# A helical minibinder against the acetylase RimI

The starting design was a 93-residue minibinder that lay with its second helix across a largely helical face of the target, the ribosomal protein S18 acetylase RimI from Achromobacter. Its third helix added support along one side. All structures and binding effects described here are computed estimates that experiments would still have to confirm.

Target sequence: MIRHATLADVERLAELARDMHAESRFRELNFNLDKVVVLFAGLVEQENGCMLAVEVGGELVGFLAGGIGEDYFGDDRFSFEYGVYVAPAYRGSMAGPRLVAEFLEWSDERGARYKNMAITTDITTDRTGALYERFGGTNVGNLYSWGL

Starting binder sequence: GDSELIDEIRDLIRYIERLLGKVFENFDDPGDDDPDDDDDDDNQDRLIDLEASLYFLKRILRENANDLSPEMRRLFRRARRRLRRKVVRIIDA

Predicted starting complex, target first:
Amino acid sequence: MIRHATLADVERLAELARDMHAESRFRELNFNLDKVVVLFAGLVEQENGCMLAVEVGGELVGFLAGGIGEDYFGDDRFSFEYGVYVAPAYRGSMAGPRLVAEFLEWSDERGARYKNMAITTDITTDRTGALYERFGGTNVGNLYSWGL
Amino acid sequence: GDSELIDEIRDLIRYIERLLGKVFENFDDPGDDDPDDDDDDDNQDRLIDLEASLYFLKRILRENANDLSPEMRRLFRRARRRLRRKVVRIIDA
């Protein structure tokens, strides 16, 4: 079900990211597949990158792409994600909860002082927020956007 | 101290075992008459709680590694691995 991706997965995962983009509030923006492929390949190869794949019956149906950053105010490290996506057919499954669990564990193994997941795509926003809270996450604020 | 931490870890393990027991009861009891129950939703919620609780258990063991004897750490990690395998098998089935 959930596994760390390899370079062989990257092109298919980038195509899932294209599906996410098309469904999201970002759909009016250009999607650059080659740019996403380069990003995902880097996450697979770098120690501070996290690239998780959801595999069902040999098919890739979801992902989490994330990494480690440095806190703005100091030397502490934190984890973050670029995106979390599960194909519509699998959204009632354990795919989402297991992606969250694996990312939180990966974050702790990398020594993250805190861990951030954001809901900015307008895809299943309320359900996703409720899931993060069940894993002990706290809603710490709002994101305001102009132009989209 | 150490006894409070050990009790906390044991209570979490018992909670996970109880949730697993409830999941297996619904799976093994096809004759349960529940015409309006959302059985899939109830087991889905239990499975989410199981995943979250297995994460919390791993985190507690990591954060408190220096407060546990090596023997207790091995015991609790083994118990967690056993429970996690059961949860993964149910989810992947």

The early turns of helix 2 met the target's Gly92–Ser93 loop, Met94 and Arg134. Its middle covered the target's Phe135, and its far end reached an acidic patch formed by Glu105, Asp108 and Glu109. Each variant was made from the baseline, the best design up to that point, and compared with it. Mutations always refer to the binder.

## Helix 2 from the center to the target's loop

The first variant was Glu51Thr. The glutamate had lain against the target's Phe135 and Arg98, forming a salt bridge with the arginine. With threonine introduced, the complex was predicted to be tighter, and this became the baseline. Thr51 kept only the Phe135 contact. Burying a carboxylate beside an aromatic ring may have cost more than the salt bridge returned, particularly as Arg98 had another partner in the binder's Asp92.

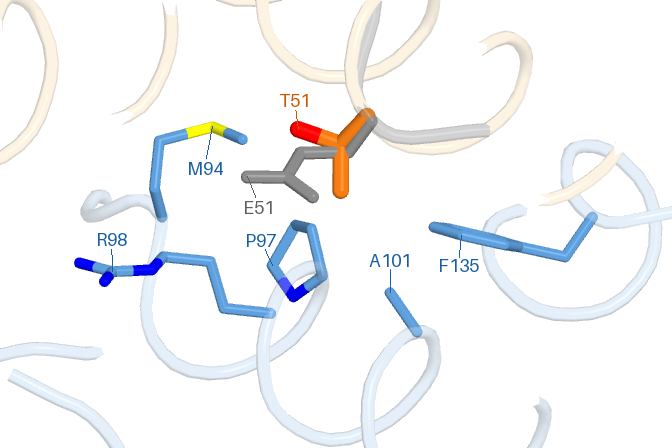
Glu51Thr near the target's Arg98 and Phe135, with the old side chain gray, the new one orange and target residues blue. In every panel, a dashed line is a polar contact in that particular model; a bond that most other predictions lack is treated as absent in the text.

Asp49Gln replaced an aspartate that formed a salt bridge with the target's Arg134. Here predicted binding held about steady, and the baseline was retained. Gln49 hydrogen-bonded to the same arginine, while the binder's Ile48 lost touch with it. A neutral polar partner apparently sufficed, perhaps because the binder's Asp45 still supplied a negative charge.

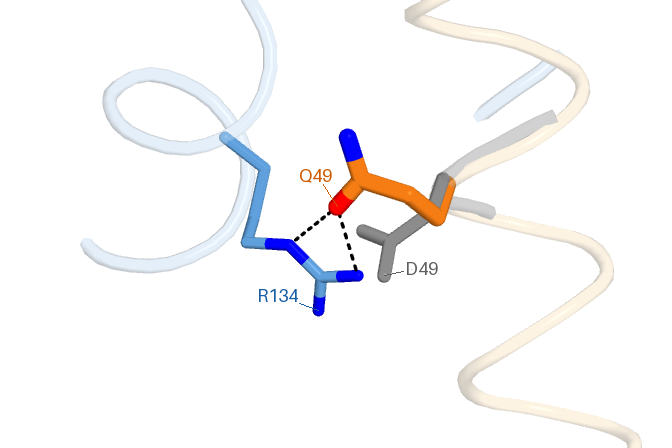
Asp49Gln beside the target's Arg134.

Ile48Arg changed a residue nestled among the target's Met94, Pro97 and Arg134. Of the two designs, the baseline was the better predicted binder by a wide margin. Arg48 kept those neighbors and hydrogen-bonded to the backbone of the target's Gly92, but the binder's Gln44 lost its hold on the loop and on Met94. The long cationic side chain probably displaced Gln44, and it seems ill suited to a greasy site bordered by another arginine.

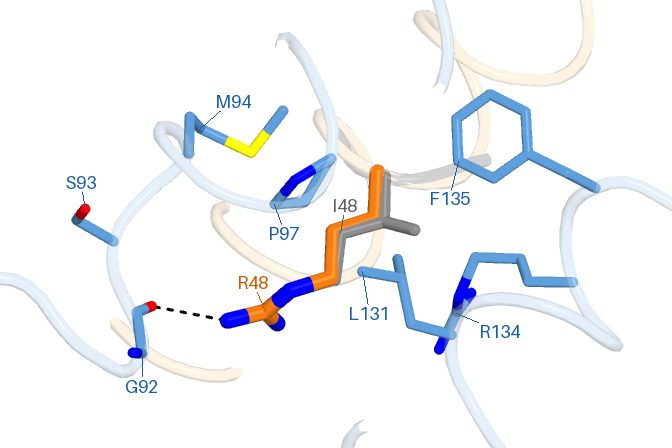
Ile48Arg among the target's Gly92, Met94, Pro97 and Arg134.

Gln44Leu altered that glutamine directly. It had hydrogen-bonded to the backbone of the target's Gly92 and Ser93 and leaned on Met94. With leucine in place, the modelled complex was about as tight as before, so the mutation was not kept. Leu44 rested against all three residues, suggesting that nonpolar contact could stand in for the hydrogen bonds.

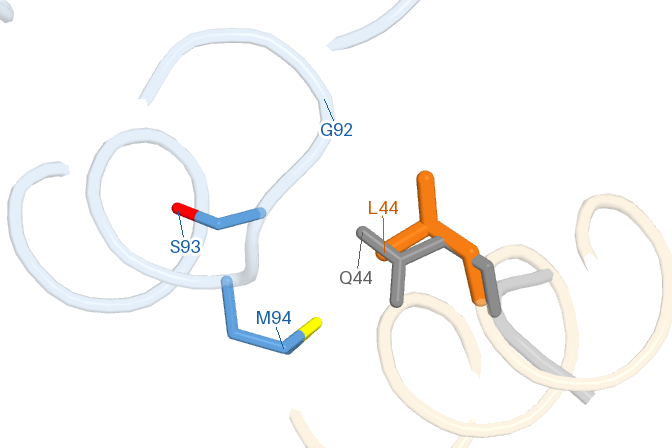
Gln44Leu against the target's Gly92, Ser93 and Met94.

## The acidic patch and the Met94 surface

Asp32Ala and Arg62His came together. The binder's Asp32 sat in a loop with no persistent target contact, whereas Arg62 lay against the target's Asp108 and Glu109. Here the pair left computed binding essentially unchanged, and the baseline stood. Ala32 also stayed clear of the target. His62 touched Asp108 and hydrogen-bonded to its backbone, although the binder's Tyr55 no longer rested on that residue. This end of the helix did not seem to require a full positive charge.

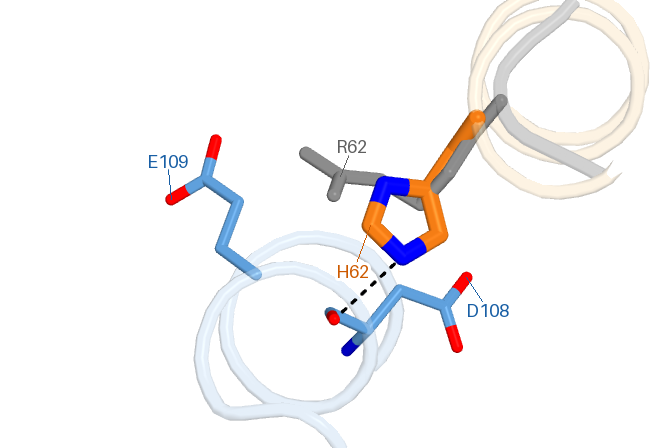
Arg62His beside the target's Asp108 and Glu109.

The next variant combined Leu47Glu and Ala52Ile, at residues that had touched the target's Met94 and Phe135 respectively. Of the two designs, the baseline was expected to bind better. Glu47 still met Met94, and Ile52 reached Arg134 as well as Phe135. However, the binder's Asp45 lost a backbone hydrogen bond to Arg134 and Asp49 lost its salt bridge, while the binder's Phe24 made new contacts with the target's Met1, Val54 and Val56. The binder appeared to have shifted, whether from charge at 47, bulk at 52 or both.

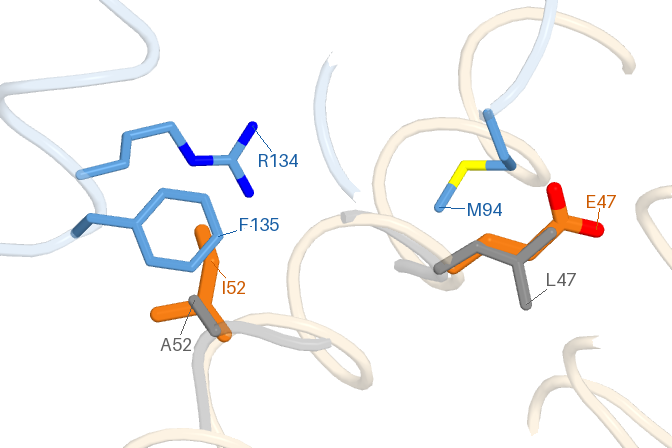
Leu47Glu and Ala52Ile with the target's Met94, Arg134 and Phe135.

## Helix 3 and its neighbors

Ile91Leu exchanged a helix 3 residue lying against the target's Met94 and Arg98. With leucine introduced, the predicted complex was scarcely different, and the baseline stayed. Leu91 made the same contacts, so hydrophobic bulk probably mattered more here than the position of the branch.

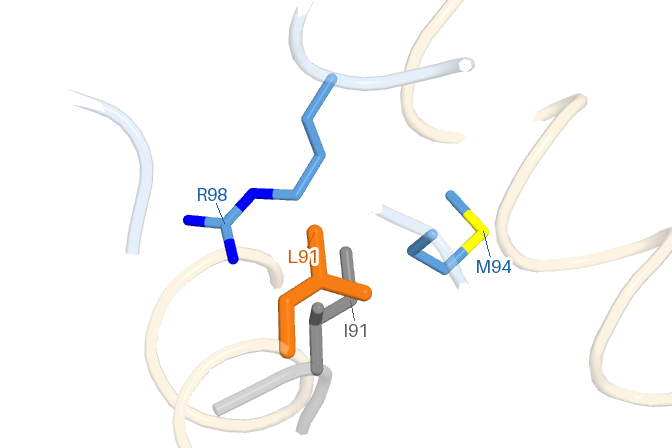
Ile91Leu against the target's Met94 and Arg98.

Asp34Leu was paired with Asp92Glu. The binder's Asp34 was a loop residue without lasting target contacts, and its Asp92 formed a salt bridge with the target's Arg98. Here predicted binding fell sharply. Neither new residue engaged the target consistently, the binder's Asp49 lost its bridge to Arg134, and its Phe24 again moved onto the target. This suggested an altered pose, but the contacts did not reveal which mutation caused it.

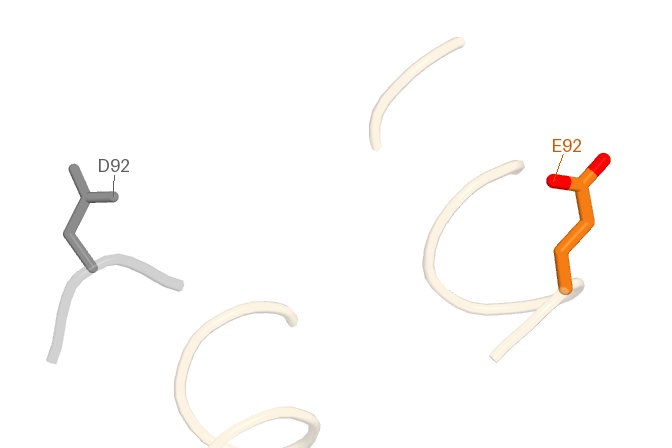
Asp92Glu, with the old binder laid onto the new pose and no target residue close enough to be drawn.

Tyr55Lys and Arg80Lys were tested together. The tyrosine had stretched across the target's Leu104, Glu105 and Asp108, hydrogen-bonding to the last, and Arg80 had formed a salt bridge from helix 3 to Glu105. Of the two designs, the baseline was by far the better predicted binder. The variant could not be placed reliably on the target, so its contacts were unknown. Losing the broad aromatic ring is a plausible cause, though the change at 80 may have contributed.

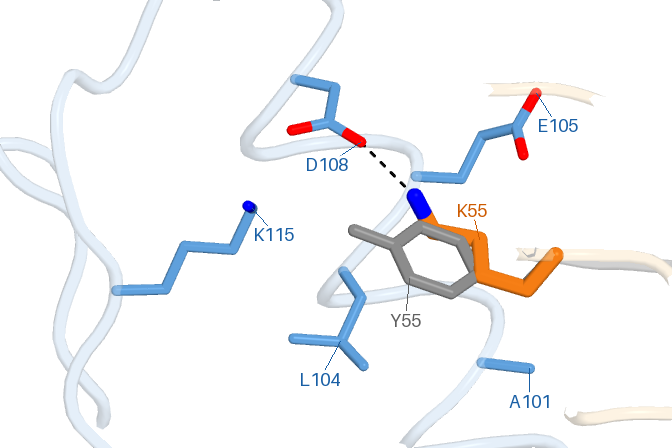
Tyr55Lys near the target's Leu104, Glu105, Asp108 and Lys115.

## The two ends of the helix 2 contact

Gln44Gly removed the side chain that held the target's Gly92–Ser93 loop and touched Met94. With glycine introduced, the modelled complex was much weaker. Gly44 made no lasting contact, and the binder's Phe56 came away from the target's Gly136. Since leucine had been tolerated, the position probably needed a side chain large enough to cover the loop. Glycine may also have loosened the helix.

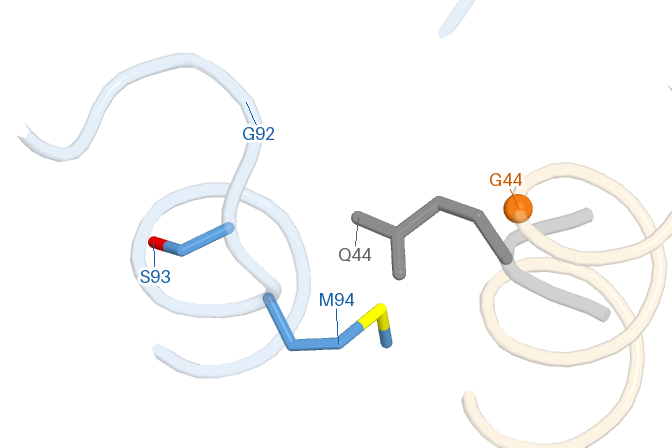
Gln44Gly beside the target's Gly92, Ser93 and Met94.

Lys58His replaced a lysine that lay along the target's Glu105 and, in the baseline, formed salt bridges with both Glu105 and Glu109. Here expected binding stayed about level, and the mutation was not adopted. His58 remained against Glu105 and hydrogen-bonded to Asp108. The binder's Arg59 gained a salt bridge to Asp108, and its Tyr55 a hydrogen bond to the target's Lys115. Either these made up the difference or the lysine's bridges had been worth little.

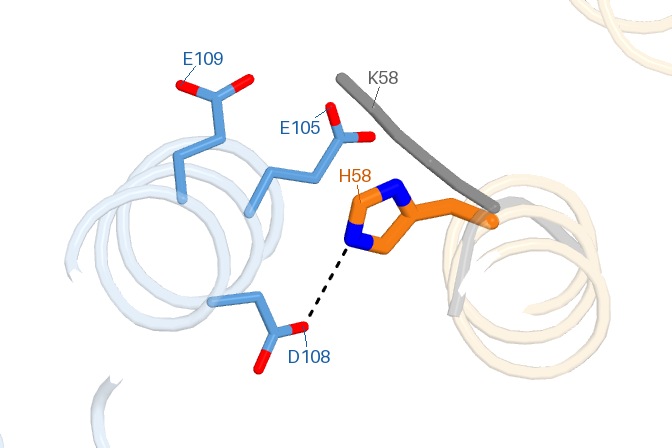
Lys58His at the target's Glu105, Asp108 and Glu109.

## Around the target's Phe135 and Met94

Ala52Arg came with Tyr55Phe. The alanine had sat on the target's Phe135, and the tyrosine had covered Leu104, Glu105 and Asp108 with its hydroxyl bonded to Asp108. Of the two designs, the baseline was strongly favored in the prediction. No dependable binding pose emerged for the variant. Arginine may have been too large for position 52, or the tyrosine hydroxyl may have been needed; the two effects could not be separated.

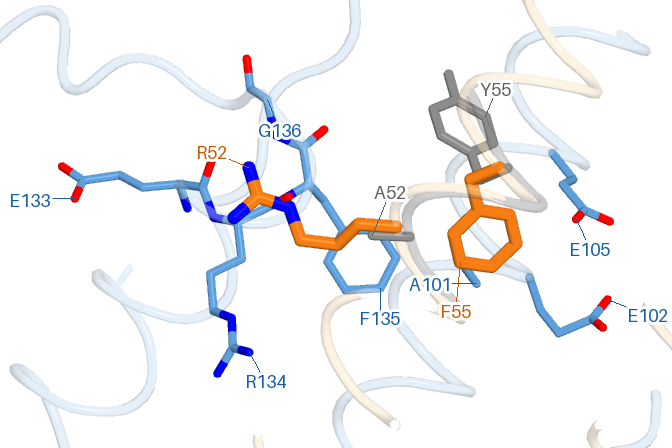
Ala52Arg and Tyr55Phe, laid onto the earlier design's pose near the target's Glu105, Arg134 and Phe135.

Leu47Gln changed only the leucine resting on the target's Met94. With glutamine introduced, the complex was predicted to be far weaker. Gln47 still touched the methionine, but the binder lost its contacts from Gln44 to Met94, Asp49 to Arg134 and Phe56 to Gly136, and its Phe24 moved onto the target. An amide was probably a poor partner for the nonpolar methionine, letting the helix slip.

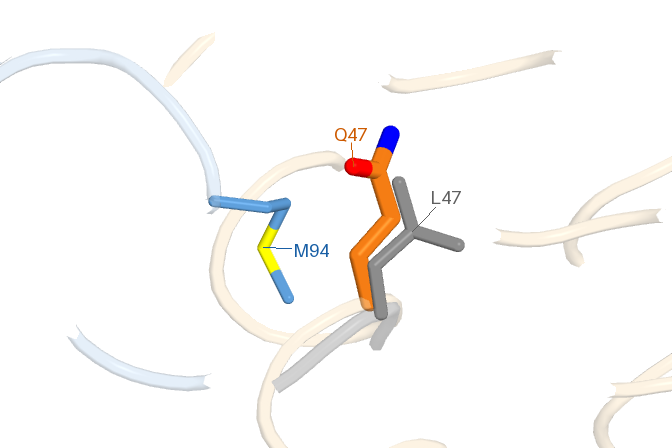
Leu47Gln against the target's Met94.

Ala52Glu enlarged the small residue facing the target's Phe135. Here computed binding dropped. Glu52 kept that contact, but the binder's Phe56 lost both Phe135 and Gly136. All three larger residues tried at 52 had appeared in poorer variants, consistent with limited room, although only glutamate was tested alone and its charge may also have counted.

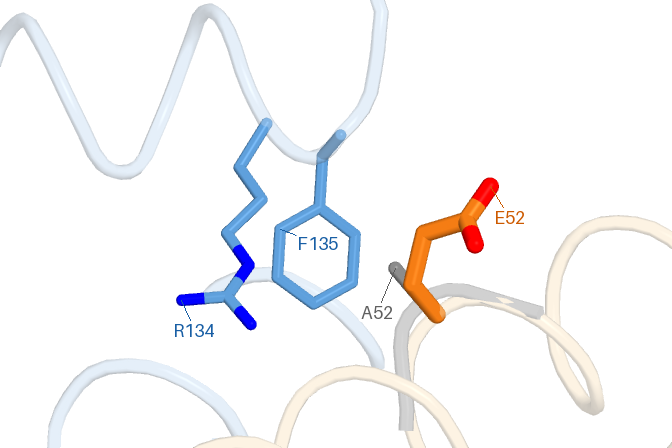
Ala52Glu near the target's Arg134 and Phe135.

## The charged flanks and Met94

Lys58Phe was combined with Asp92Glu. The lysine had formed salt bridges with the target's Glu105 and Glu109, and the aspartate with its Arg98. Of the two designs, the variant was the better predicted binder, and it became the baseline. Phe58 lay across both glutamates, presumably on their aliphatic portions. Glu92 kept the Arg98 bridge and reached the target's Met1. The binder's Arg62 also gained a hydrogen bond to the Asp108 backbone, and its Arg59 no longer sat close to the like-charged Lys115 of the target. Neither mutation could be credited alone, but Glu92 was evidently compatible with this interface, hinting that its earlier setback depended on being paired with Asp34Leu.

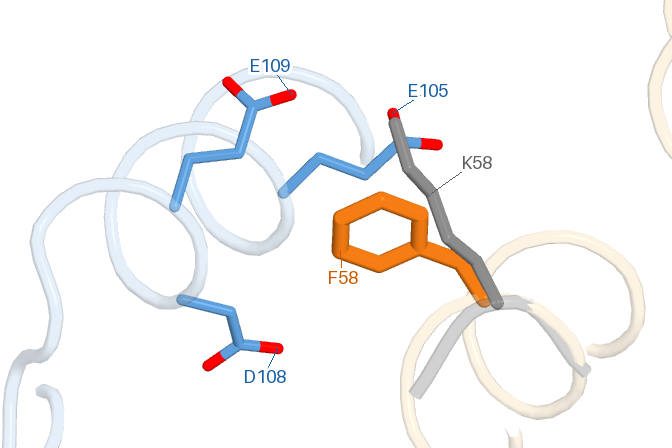
Lys58Phe at the target's Glu105, Asp108 and Glu109.

Leu47Glu was then made by itself on this baseline, where the leucine still rested on the target's Met94. With glutamate introduced, the modelled complex was much weaker. Glu47 stayed beside Met94, but the binder's Ile91 lost that contact, Phe58 left Glu109, and Arg62 lost its hydrogen bond to Asp108. As with glutamine, a polar group seemed to disturb the hydrophobic cluster around the methionine.

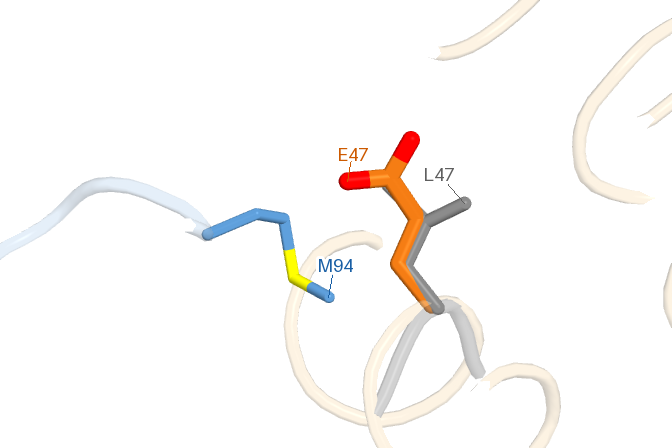
Leu47Glu against the target's Met94.

## What this face of RimI wants

The best design carried Glu51Thr, Lys58Phe and Asp92Glu. It had a confidently modelled interface and was predicted to bind far better than the starting design.

Final binder sequence: GDSELIDEIRDLIRYIERLLGKVFENFDDPGDDDPDDDDDDDNQDRLIDLTASLYFLFRILRENANDLSPEMRRLFRRARRRLRRKVVRIIEA

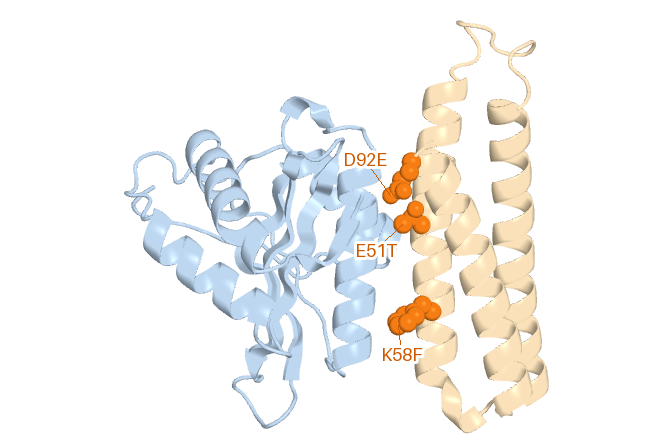
The final complex, with the target pale blue, the binder pale orange and the side chains that differ from the start as orange spheres.

The predictions favored a hydrophobic cover for the target's Met94 and Pro97, supplied by the binder's Leu47, Ile48 and either isoleucine or leucine at 91. Over the target's Phe135 they favored compact, uncharged residues, Thr51 and Ala52, with Phe56 alongside. Binder position 44 needed a substantial side chain, polar or nonpolar, against the target's loop.

At the acidic patch, the favored design kept Tyr55, though it was never changed alone, and placed phenylalanine at 58. Acidic binder residues at 45, 49 and 92 met the target's Arg134 and Arg98, while Arg80 and Arg84 met its Glu105 and Glu102. Charge was dispensable in several places, however: variants that gave it up at 49, 51, 58 or 62 held level or improved. The changes the predictions argued against were polar residues at 47, arginine at 48, glycine at 44, and glutamate or probably any bulky side chain at 52.